User: My starting design is a nanobody against a DUF2551 domain-containing protein. How does it sit on the target?

Target: MGSIRSKIKSRVEKFIEVDSTGYRRAILCIFIKVKKATIDELHEMLGKKYNVSRNTVASMVGYIHSKLGILRSHKESYKTPMVYTLREEYLDLLMKVVNTPPESSNDAIA

Nanobody: QVQLQESGGGLVQPGGSLRLSCAASGTPLAGLYAGWYRQAPGKERELVASILFVDITNYAESVEGRFTISRDNVKNTLYLQMNSLKPEDTAMYYCRDFESKSWGQGTQVTVSS

The two are predicted to dock like this:
Amino acid sequence: MGSIRSKIKSRVEKFIEVDSTGYRRAILCIFIKVKKATIDELHEMLGKKYNVSRNTVASMVGYIHSKLGILRSHKESYKTPMVYTLREEYLDLLMKVVNTPPESSNDAIA
Amino acid sequence: QVQLQESGGGLVQPGGSLRLSCAASGTPLAGLYAGWYRQAPGKERELVASILFVDITNYAESVEGRFTISRDNVKNTLYLQMNSLKPEDTAMYYCRDFESKSWGQGTQVTVSS
Repeated sequence: MGSIRSKIKSRVEKFIEVDSTGYRRAILCIFIKVKKATIDELHEMLGKKYNVSRNTVASMVGYIHSKLGILRSHKESYKTPMVYTLREEYLDLLMKVVNTPPESSNDAIA
Repeated sequence: QVQLQESGGGLVQPGGSLRLSCAASGTPLAGLYAGWYRQAPGKERELVASILFVDITNYAESVEGRFTISRDNVKNTLYLQMNSLKPEDTAMYYCRDFESKSWGQGTQVTVSS
């Protein structure tokens, strides 16, 4: 159990480490807050700060779902949008990762 | 260019309260990843509280339950409500915008009987 959680933690850390736009951390924050959302709901919430396309949001959520393994997906029916839900067992891990201050390490290497 | 200006510090007795303010210009705080730090004499600067996108908050263990971070997006201002103050809370308090890595100049809080 701890080694699986450590691998997921490392993947999430790496996912946001290369986040030059801030979109990746922001999407994780949204899932921590609302627990579940559709792509359109995520796009609307991100749009309050970011100029990001729906296709970019969909691509990022697909990556989070398939590569990070922290989401479940569900459709109510074939006519409704896919709902992505944060797996509850990773909430505490995500809170820790997103709350790590950017310059708490001495990282200004030339 | 983000500029930050703290205010609201002062001298207060143990058990008292203060509310610190940080006025931001150059970016809206509505989406800011921001926080309050403090630095006591002879000690390193430490994070006290942070607020993230969609108002996710986090606190240092030493202040949890006593301090509350918040923001007012209309006034573009970050707040730290400090209750039940103790002498060990005496420090210079700084706000910081984590995205721009900008610091304010600080406001002094002194808790003494």

Expert: The structures and effects described here come from a prediction model, with no binding measurements behind them. Numbering runs sequentially along each chain and follows no antibody scheme.

The binder's CDR2 loop lies against the target's helices. Its Phe53 nestles among target Ala26, Cys29, Ile30, Met45, Leu46 and Lys49, while binder Leu52, Val54 and Ile56 gather around that cysteine. In CDR1, Tyr33 rests against target Arg25 and Pro102. In CDR3, Glu99 and Lys101 form salt bridges with target Lys49 and Glu103, respectively. This design is the first incumbent, the one a mutant must beat.

User: Does changing the binder's Leu32 to Trp and Val54 to Gln enhance binding?

Expert: No, it reduces predicted binding. Binder Leu32 only grazes target Lys49, while Val54 sits against target Cys29, Ile30 and Lys33. The mutant has no reliable pose, so contacts cannot show whether added bulk or polarity is responsible.

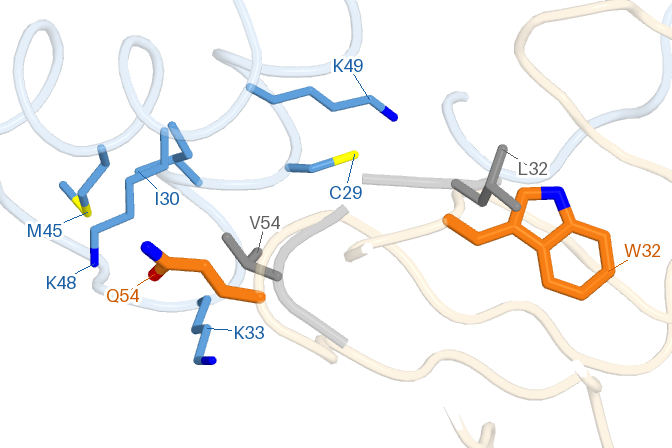
Leu32 to Trp and Val54 to Gln near target Cys29, Ile30 and Lys49, with old side chains gray, new ones orange and target residues blue. Each close-up shows one of several predicted models, with close polar atoms joined by dashes; the text counts only contacts that most of the models share.

User: Should Ser50 to Thr with Phe53 to Asn be avoided?

Expert: Yes, modelled binding drops. Binder Ser50 hardly reaches target Asn99, whereas Phe53 fills a largely hydrophobic patch. The mutant's placement is uncertain, but trading that ring for a small amide is the likelier cause.

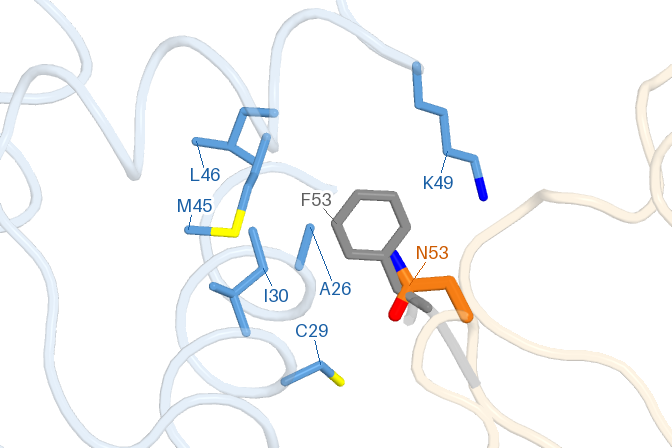
Phe53 to Asn among target Ala26, Ile30 and Leu46.

User: Does the mutant with Phe53 to Pro and Lys101 to His bind less well than the incumbent?

Expert: Yes, less well in the prediction, with no dependable pose. Proline removes the aromatic ring and constrains the backbone, while mostly uncharged histidine is a poorer partner for target Glu103. Either could contribute.

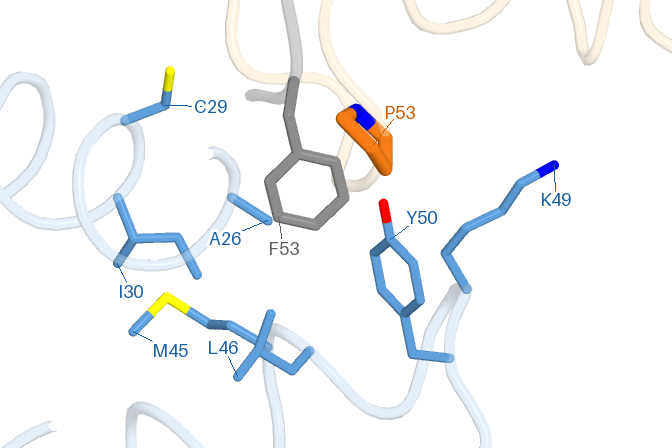
Phe53 to Pro near target Ile30, Leu46 and Tyr50.

User: Is binding preserved with Leu32 to Lys and Glu99 to Asp?

Expert: No, it is predicted to fall. The new contacts are unresolved, but the added lysine may repel target Lys49, and the shorter aspartate may struggle to keep the salt bridge to it.

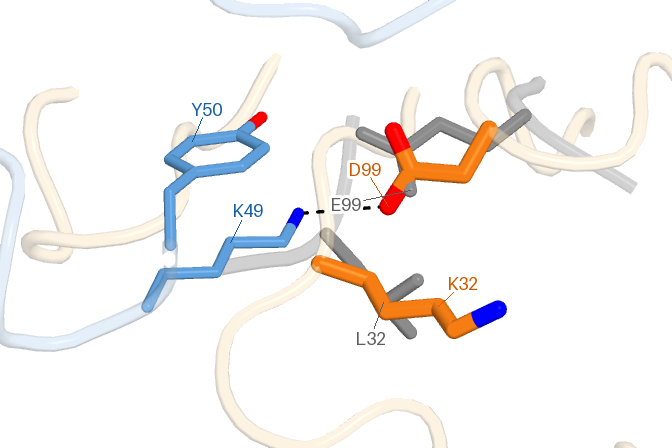
Leu32 to Lys and Glu99 to Asp beside target Lys49 and Tyr50.

User: Do Phe53 to Tyr and Lys101 to Arg enhance binding?

Expert: No, they reduce computed binding, although both are conservative. A hydroxyl may fit poorly near target Ile30 and Leu46, or arginine may pair differently with target Glu103. No trustworthy pose emerges to settle it.

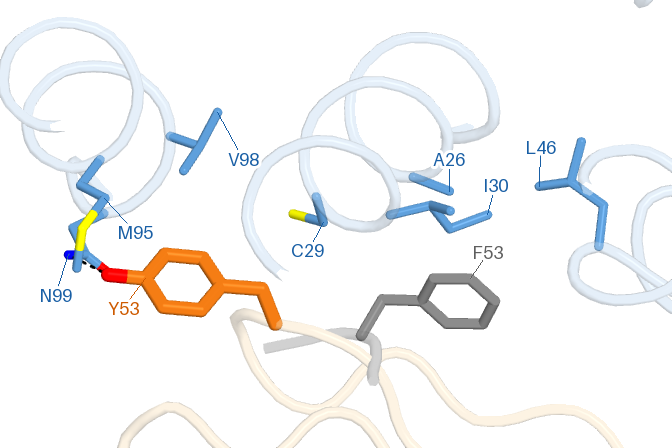
Phe53 to Tyr with target Ala26, Cys29, Ile30 and Leu46.

User: Should I avoid Tyr33 to Phe with Asp55 to Met?

Expert: Yes, expected binding drops, and the starting design remains the incumbent. Binder Tyr33 hydrogen-bonds to the backbone of target Thr100, while Asp55 only brushes target Lys33. Losing the hydroxyl is a plausible cost, though the mutant cannot be placed reliably.

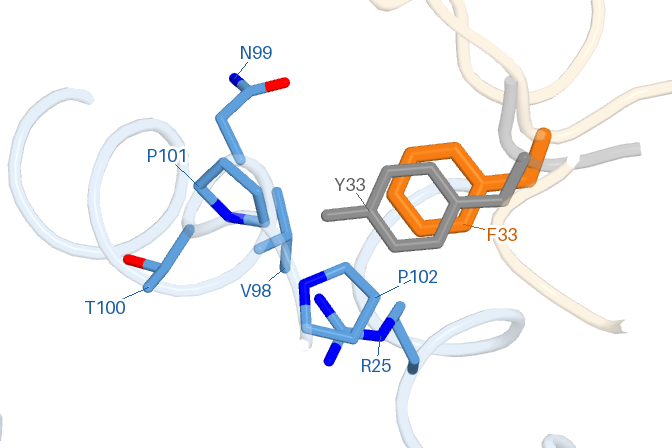
Tyr33 to Phe, overlaid on the incumbent's pose, near target Arg25, Thr100 and Pro102.

User: Does the mutant with Leu52 to Gln and Ile56 to Leu bind less well?

Expert: No, it is predicted to bind better and becomes the incumbent. Binder Leu52 offers only packing against target Cys29, Val98 and Asn99. Gln52 keeps the cysteine contact and hydrogen-bonds to the target's Val98 backbone and Asn99, suggesting that an amide suits this polar edge. Binder Leu56 retains target Cys29 and Ile32 but loses Met95.

Elsewhere, binder Tyr33 gains contact with target Pro101, and binder Val54 makes a backbone hydrogen bond to target Lys33. Both substitutions carry forward, though neither can be credited alone.

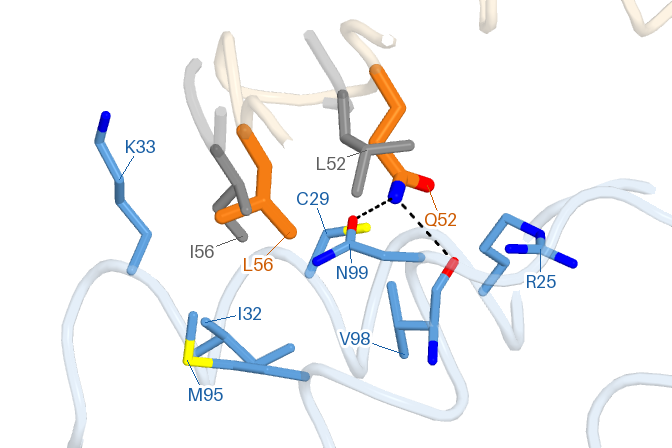
Leu52 to Gln and Ile56 to Leu with target Cys29, Ile32, Val98 and Asn99.

User: Is binding preserved with Tyr33 to Asp and Asp55 to Ser?

Expert: No, predicted binding falls sharply, leaving no clear pose. The incumbent's Tyr33 lies against target Arg25, Pro101 and Pro102, a surface that a short carboxylate probably cannot cover. Binder Asp55 has little contact to lose, but could matter indirectly.

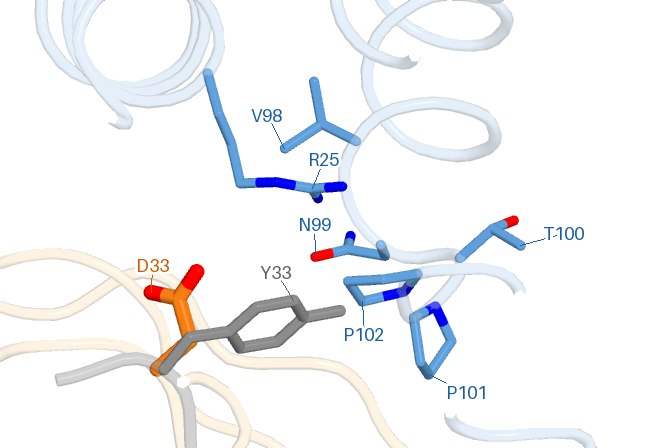
Tyr33 to Asp, overlaid on the incumbent's pose, near target Arg25, Pro101 and Pro102.

User: Do Phe53 to Met and Phe98 to Leu enhance binding?

Expert: No, they greatly reduce modelled binding. In the incumbent, Phe53 meets target Ala26, Ile30, Leu46, Lys49 and Tyr50, and binder Phe98 rests on target Pro101. The mutant's arrangement is uncertain, but both replacements are hydrophobic, so ring shape may matter at one or both sites.

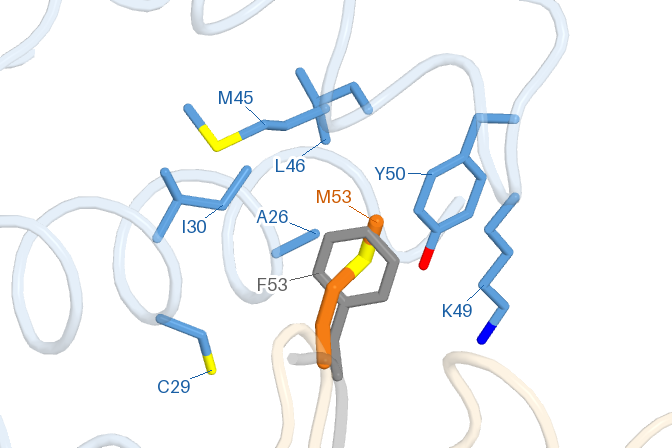
Phe53 to Met among target Ala26, Ile30, Leu46 and Tyr50.

User: Should Gly31 to Ser with Asn58 to Tyr be avoided?

Expert: Not necessarily; the pair is about neutral in the prediction, and the incumbent stays. Binder Ser31 loses glycine's backbone hydrogen bond to target Lys49, while binder Tyr58 leans on target Asn99 as the asparagine does. That bond may be dispensable, or the tyrosine may compensate.

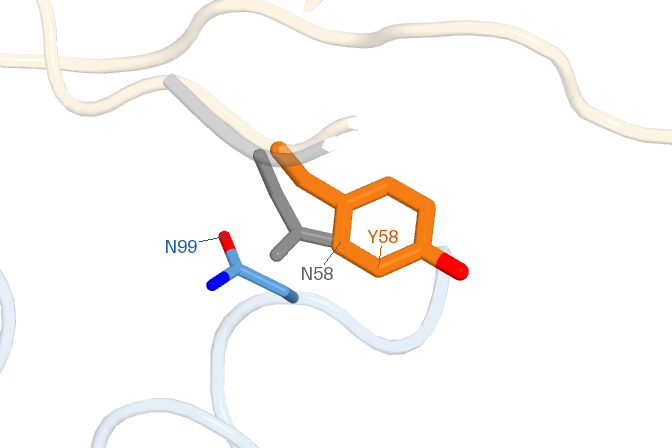
Asn58 to Tyr beside target Asn99.

User: Does the mutant with Tyr33 to Arg and Val54 to Ala bind less well?

Expert: Yes, less well as modelled. Binder Arg33 hydrogen-bonds to the target's Thr100 backbone, but loses the proline contacts and lies against the like-charged target Arg25. Binder Ala54 keeps its backbone bond to target Lys33 without valine's packing. Repulsion and lost packing may both contribute.

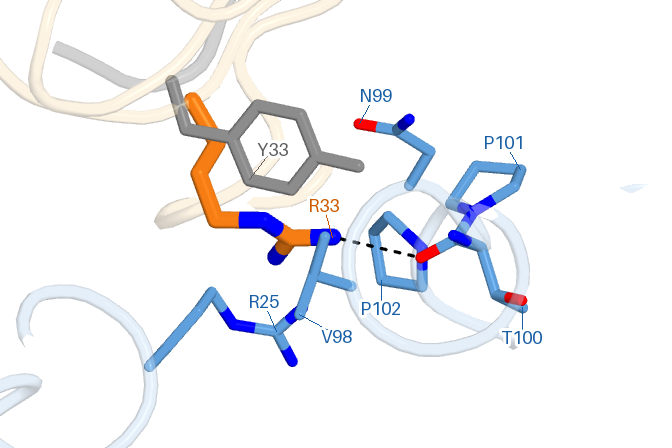
Tyr33 to Arg near target Arg25 and Thr100.

User: Is binding preserved with Leu56 to Phe and Arg96 to Lys?

Expert: No, computed binding is much reduced. Binder Leu56 fits against target Cys29 and Ile32, whereas binder Arg96 only skims target Ser105. Phenylalanine may be too bulky against the helix, but there is no credible pose to confirm it.

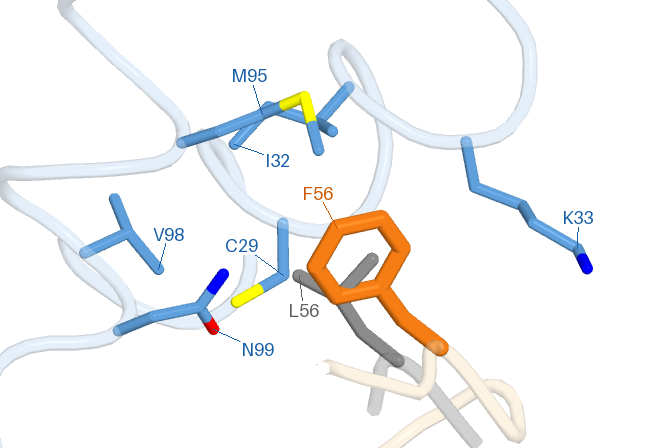
Leu56 to Phe near target Cys29, Ile32 and Lys33.

User: Do Tyr33 to Gln and Gln52 to Asn enhance binding?

Expert: No, predicted binding is far weaker, and the placement is unclear. The binder loses its ring against target Arg25, Pro101 and Pro102. Asparagine, a carbon shorter than glutamine, may also fall short of target Val98 and Asn99.

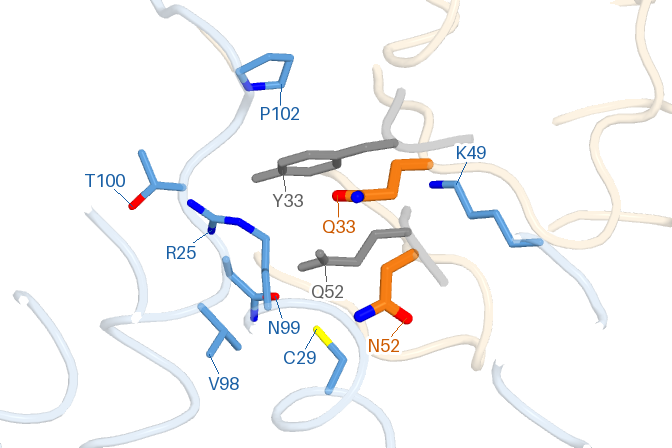
Tyr33 to Gln and Gln52 to Asn with target Arg25, Val98 and Asn99.

User: Should Tyr33 to Arg with Asp55 to Thr be avoided?

Expert: Yes, expected binding drops steeply, with no settled pose. Arginine again replaces the ring beside target Arg25, and threonine removes a negative charge near target Lys33. The loss exceeds that of the earlier Arg33 mutant, so the accompanying substitution seems to matter, though the contacts do not explain how.

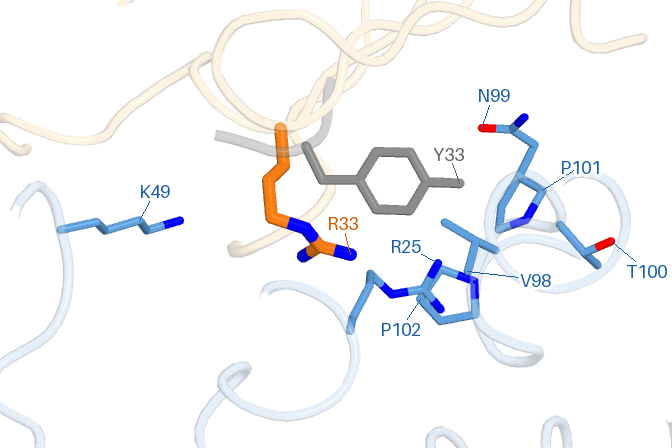
Tyr33 to Arg, overlaid on the incumbent's pose, near target Arg25, Pro101 and Pro102.

User: Does the mutant with Val54 to Pro and Asp55 to Glu bind less well?

Expert: No, it is predicted to bind about as well, and the incumbent stays. Binder Pro54 keeps valine's contacts with target Cys29, Ile30 and Lys33, including the backbone hydrogen bond, and binder Glu55 remains peripheral. Another compact nonpolar residue and another acid apparently serve the same roles.

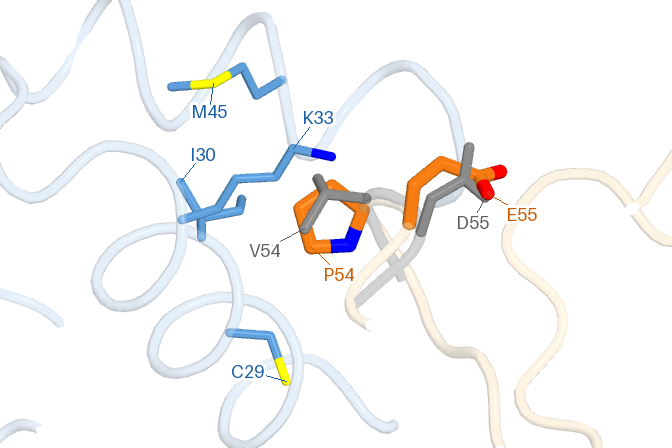
Val54 to Pro and Asp55 to Glu beside target Cys29, Ile30 and Lys33.

User: Is binding preserved with Asp55 to Glu and Phe98 to Lys?

Expert: No, modelled binding is greatly reduced, and no reliable arrangement appears. Since Glu55 is tolerated alongside Pro54, suspicion falls on binder Lys98, which swaps the ring on target Pro101 for a flexible, charged chain.

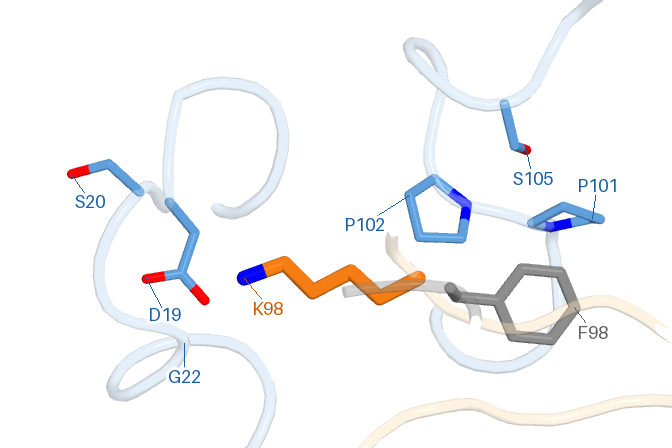
Phe98 to Lys with target Asp19, Pro101 and Pro102.

User: Do Phe98 to Tyr and Lys101 to Ile enhance binding?

Expert: No, they sharply reduce predicted binding. Binder Lys101 has no lasting contact in this incumbent, so the hydroxyl added near target Pro101 may be responsible. Branched isoleucine could also disturb the loop, and without a firm pose the cause stays open.

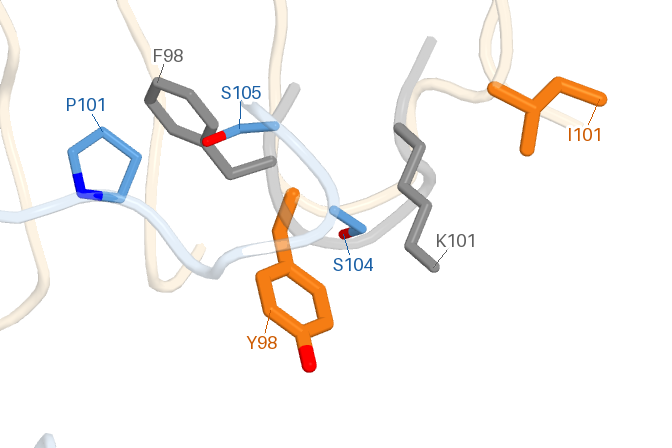
Phe98 to Tyr and Lys101 to Ile, overlaid on the incumbent's pose, near target Pro101, Ser104 and Ser105.

User: Should I avoid Gly31 to Leu with Phe53 to Ser?

Expert: Yes, computed binding drops. Binder Leu31 loses the backbone bond to target Lys49, and binder Ser53 trades extensive packing for hydrogen bonds to target Lys49 and Tyr50. The binder's Glu99 salt bridge also goes, as does Val54's packing against target Lys33. New contacts from binder Tyr33, Gln52 and Leu56 apparently cannot make up the difference.

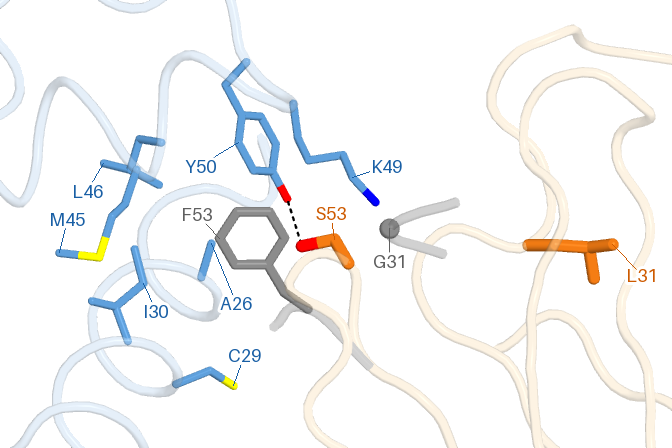
Gly31 to Leu and Phe53 to Ser near target Ile30, Lys49 and Tyr50.

User: Does the mutant with Leu32 to Asn and Lys101 to Leu bind less well?

Expert: No, it is predicted to bind far better and becomes the incumbent. Where binder Leu32 only grazes target Lys49, Asn32 hydrogen-bonds to it, plausibly because an amide oxygen suits the charged amine. Binder Leu101 replaces an unengaged lysine and only brushes target Glu103 and Ser104. The new bond is the clearest change, but it may not explain so large a gain, and neither substitution is tested alone.

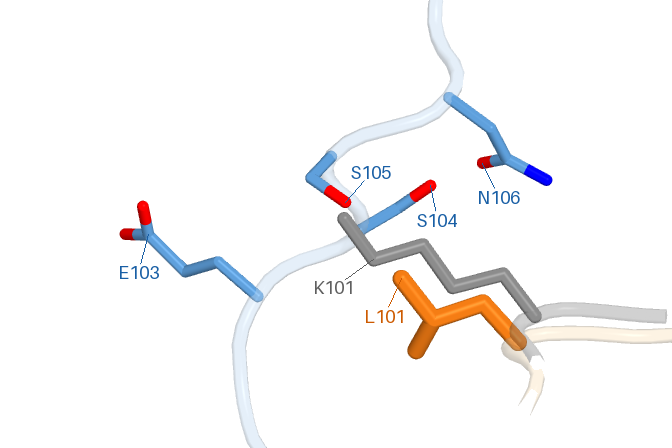
Lys101 to Leu beside target Glu103 and Ser104.

User: Which design is best overall?

Expert: The one carrying Leu32 to Asn, Leu52 to Gln, Ile56 to Leu and Lys101 to Leu. Its predicted binding is far better than the starting design's, and its interface is modelled with confidence.

Sequence: QVQLQESGGGLVQPGGSLRLSCAASGTPLAGNYAGWYRQAPGKERELVASIQFVDLTNYAESVEGRFTISRDNVKNTLYLQMNSLKPEDTAMYYCRDFESLSWGQGTQVTVSS

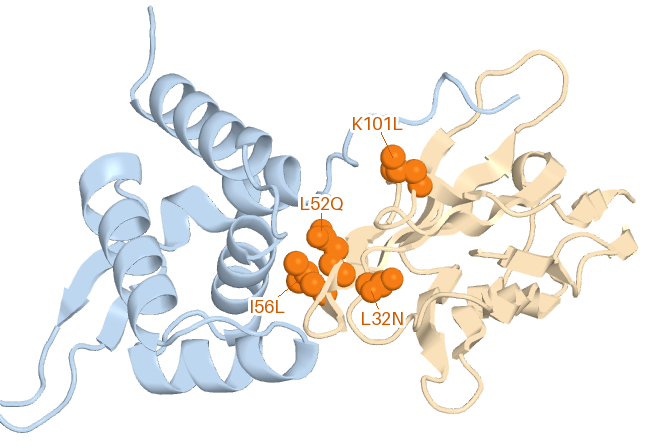
The whole final complex, with the target pale blue, the binder pale orange and side chains that differ from the start as orange spheres.

User: What does this target want from a binder?

Expert: The predictions favor aromatic packing bordered by well-placed polar groups, although paired substitutions make each position's role an inference. Binder Phe53 fills the hydrophobic patch around target Ala26, Ile30 and Leu46. Binder Tyr33 and Phe98 cover target Pro101 and Pro102, with framework Leu47 also touching Pro101. Beside target Cys29, the favored binder residues are nonpolar and modest in size: valine or proline at 54 and leucine at 56.

At the edges, the predictions favor binder Gln52 reaching target Val98 and Asn99, and binder Asn32 and Glu99 engaging target Lys49. Binder position 101 does not appear to need a charge, and positions 31 and 58 show some latitude.

They disfavor mutants that replace any of the three aromatic residues, even conservatively, put a bulky ring at binder position 56, or bring positive charge close to target Arg25 or Lys49.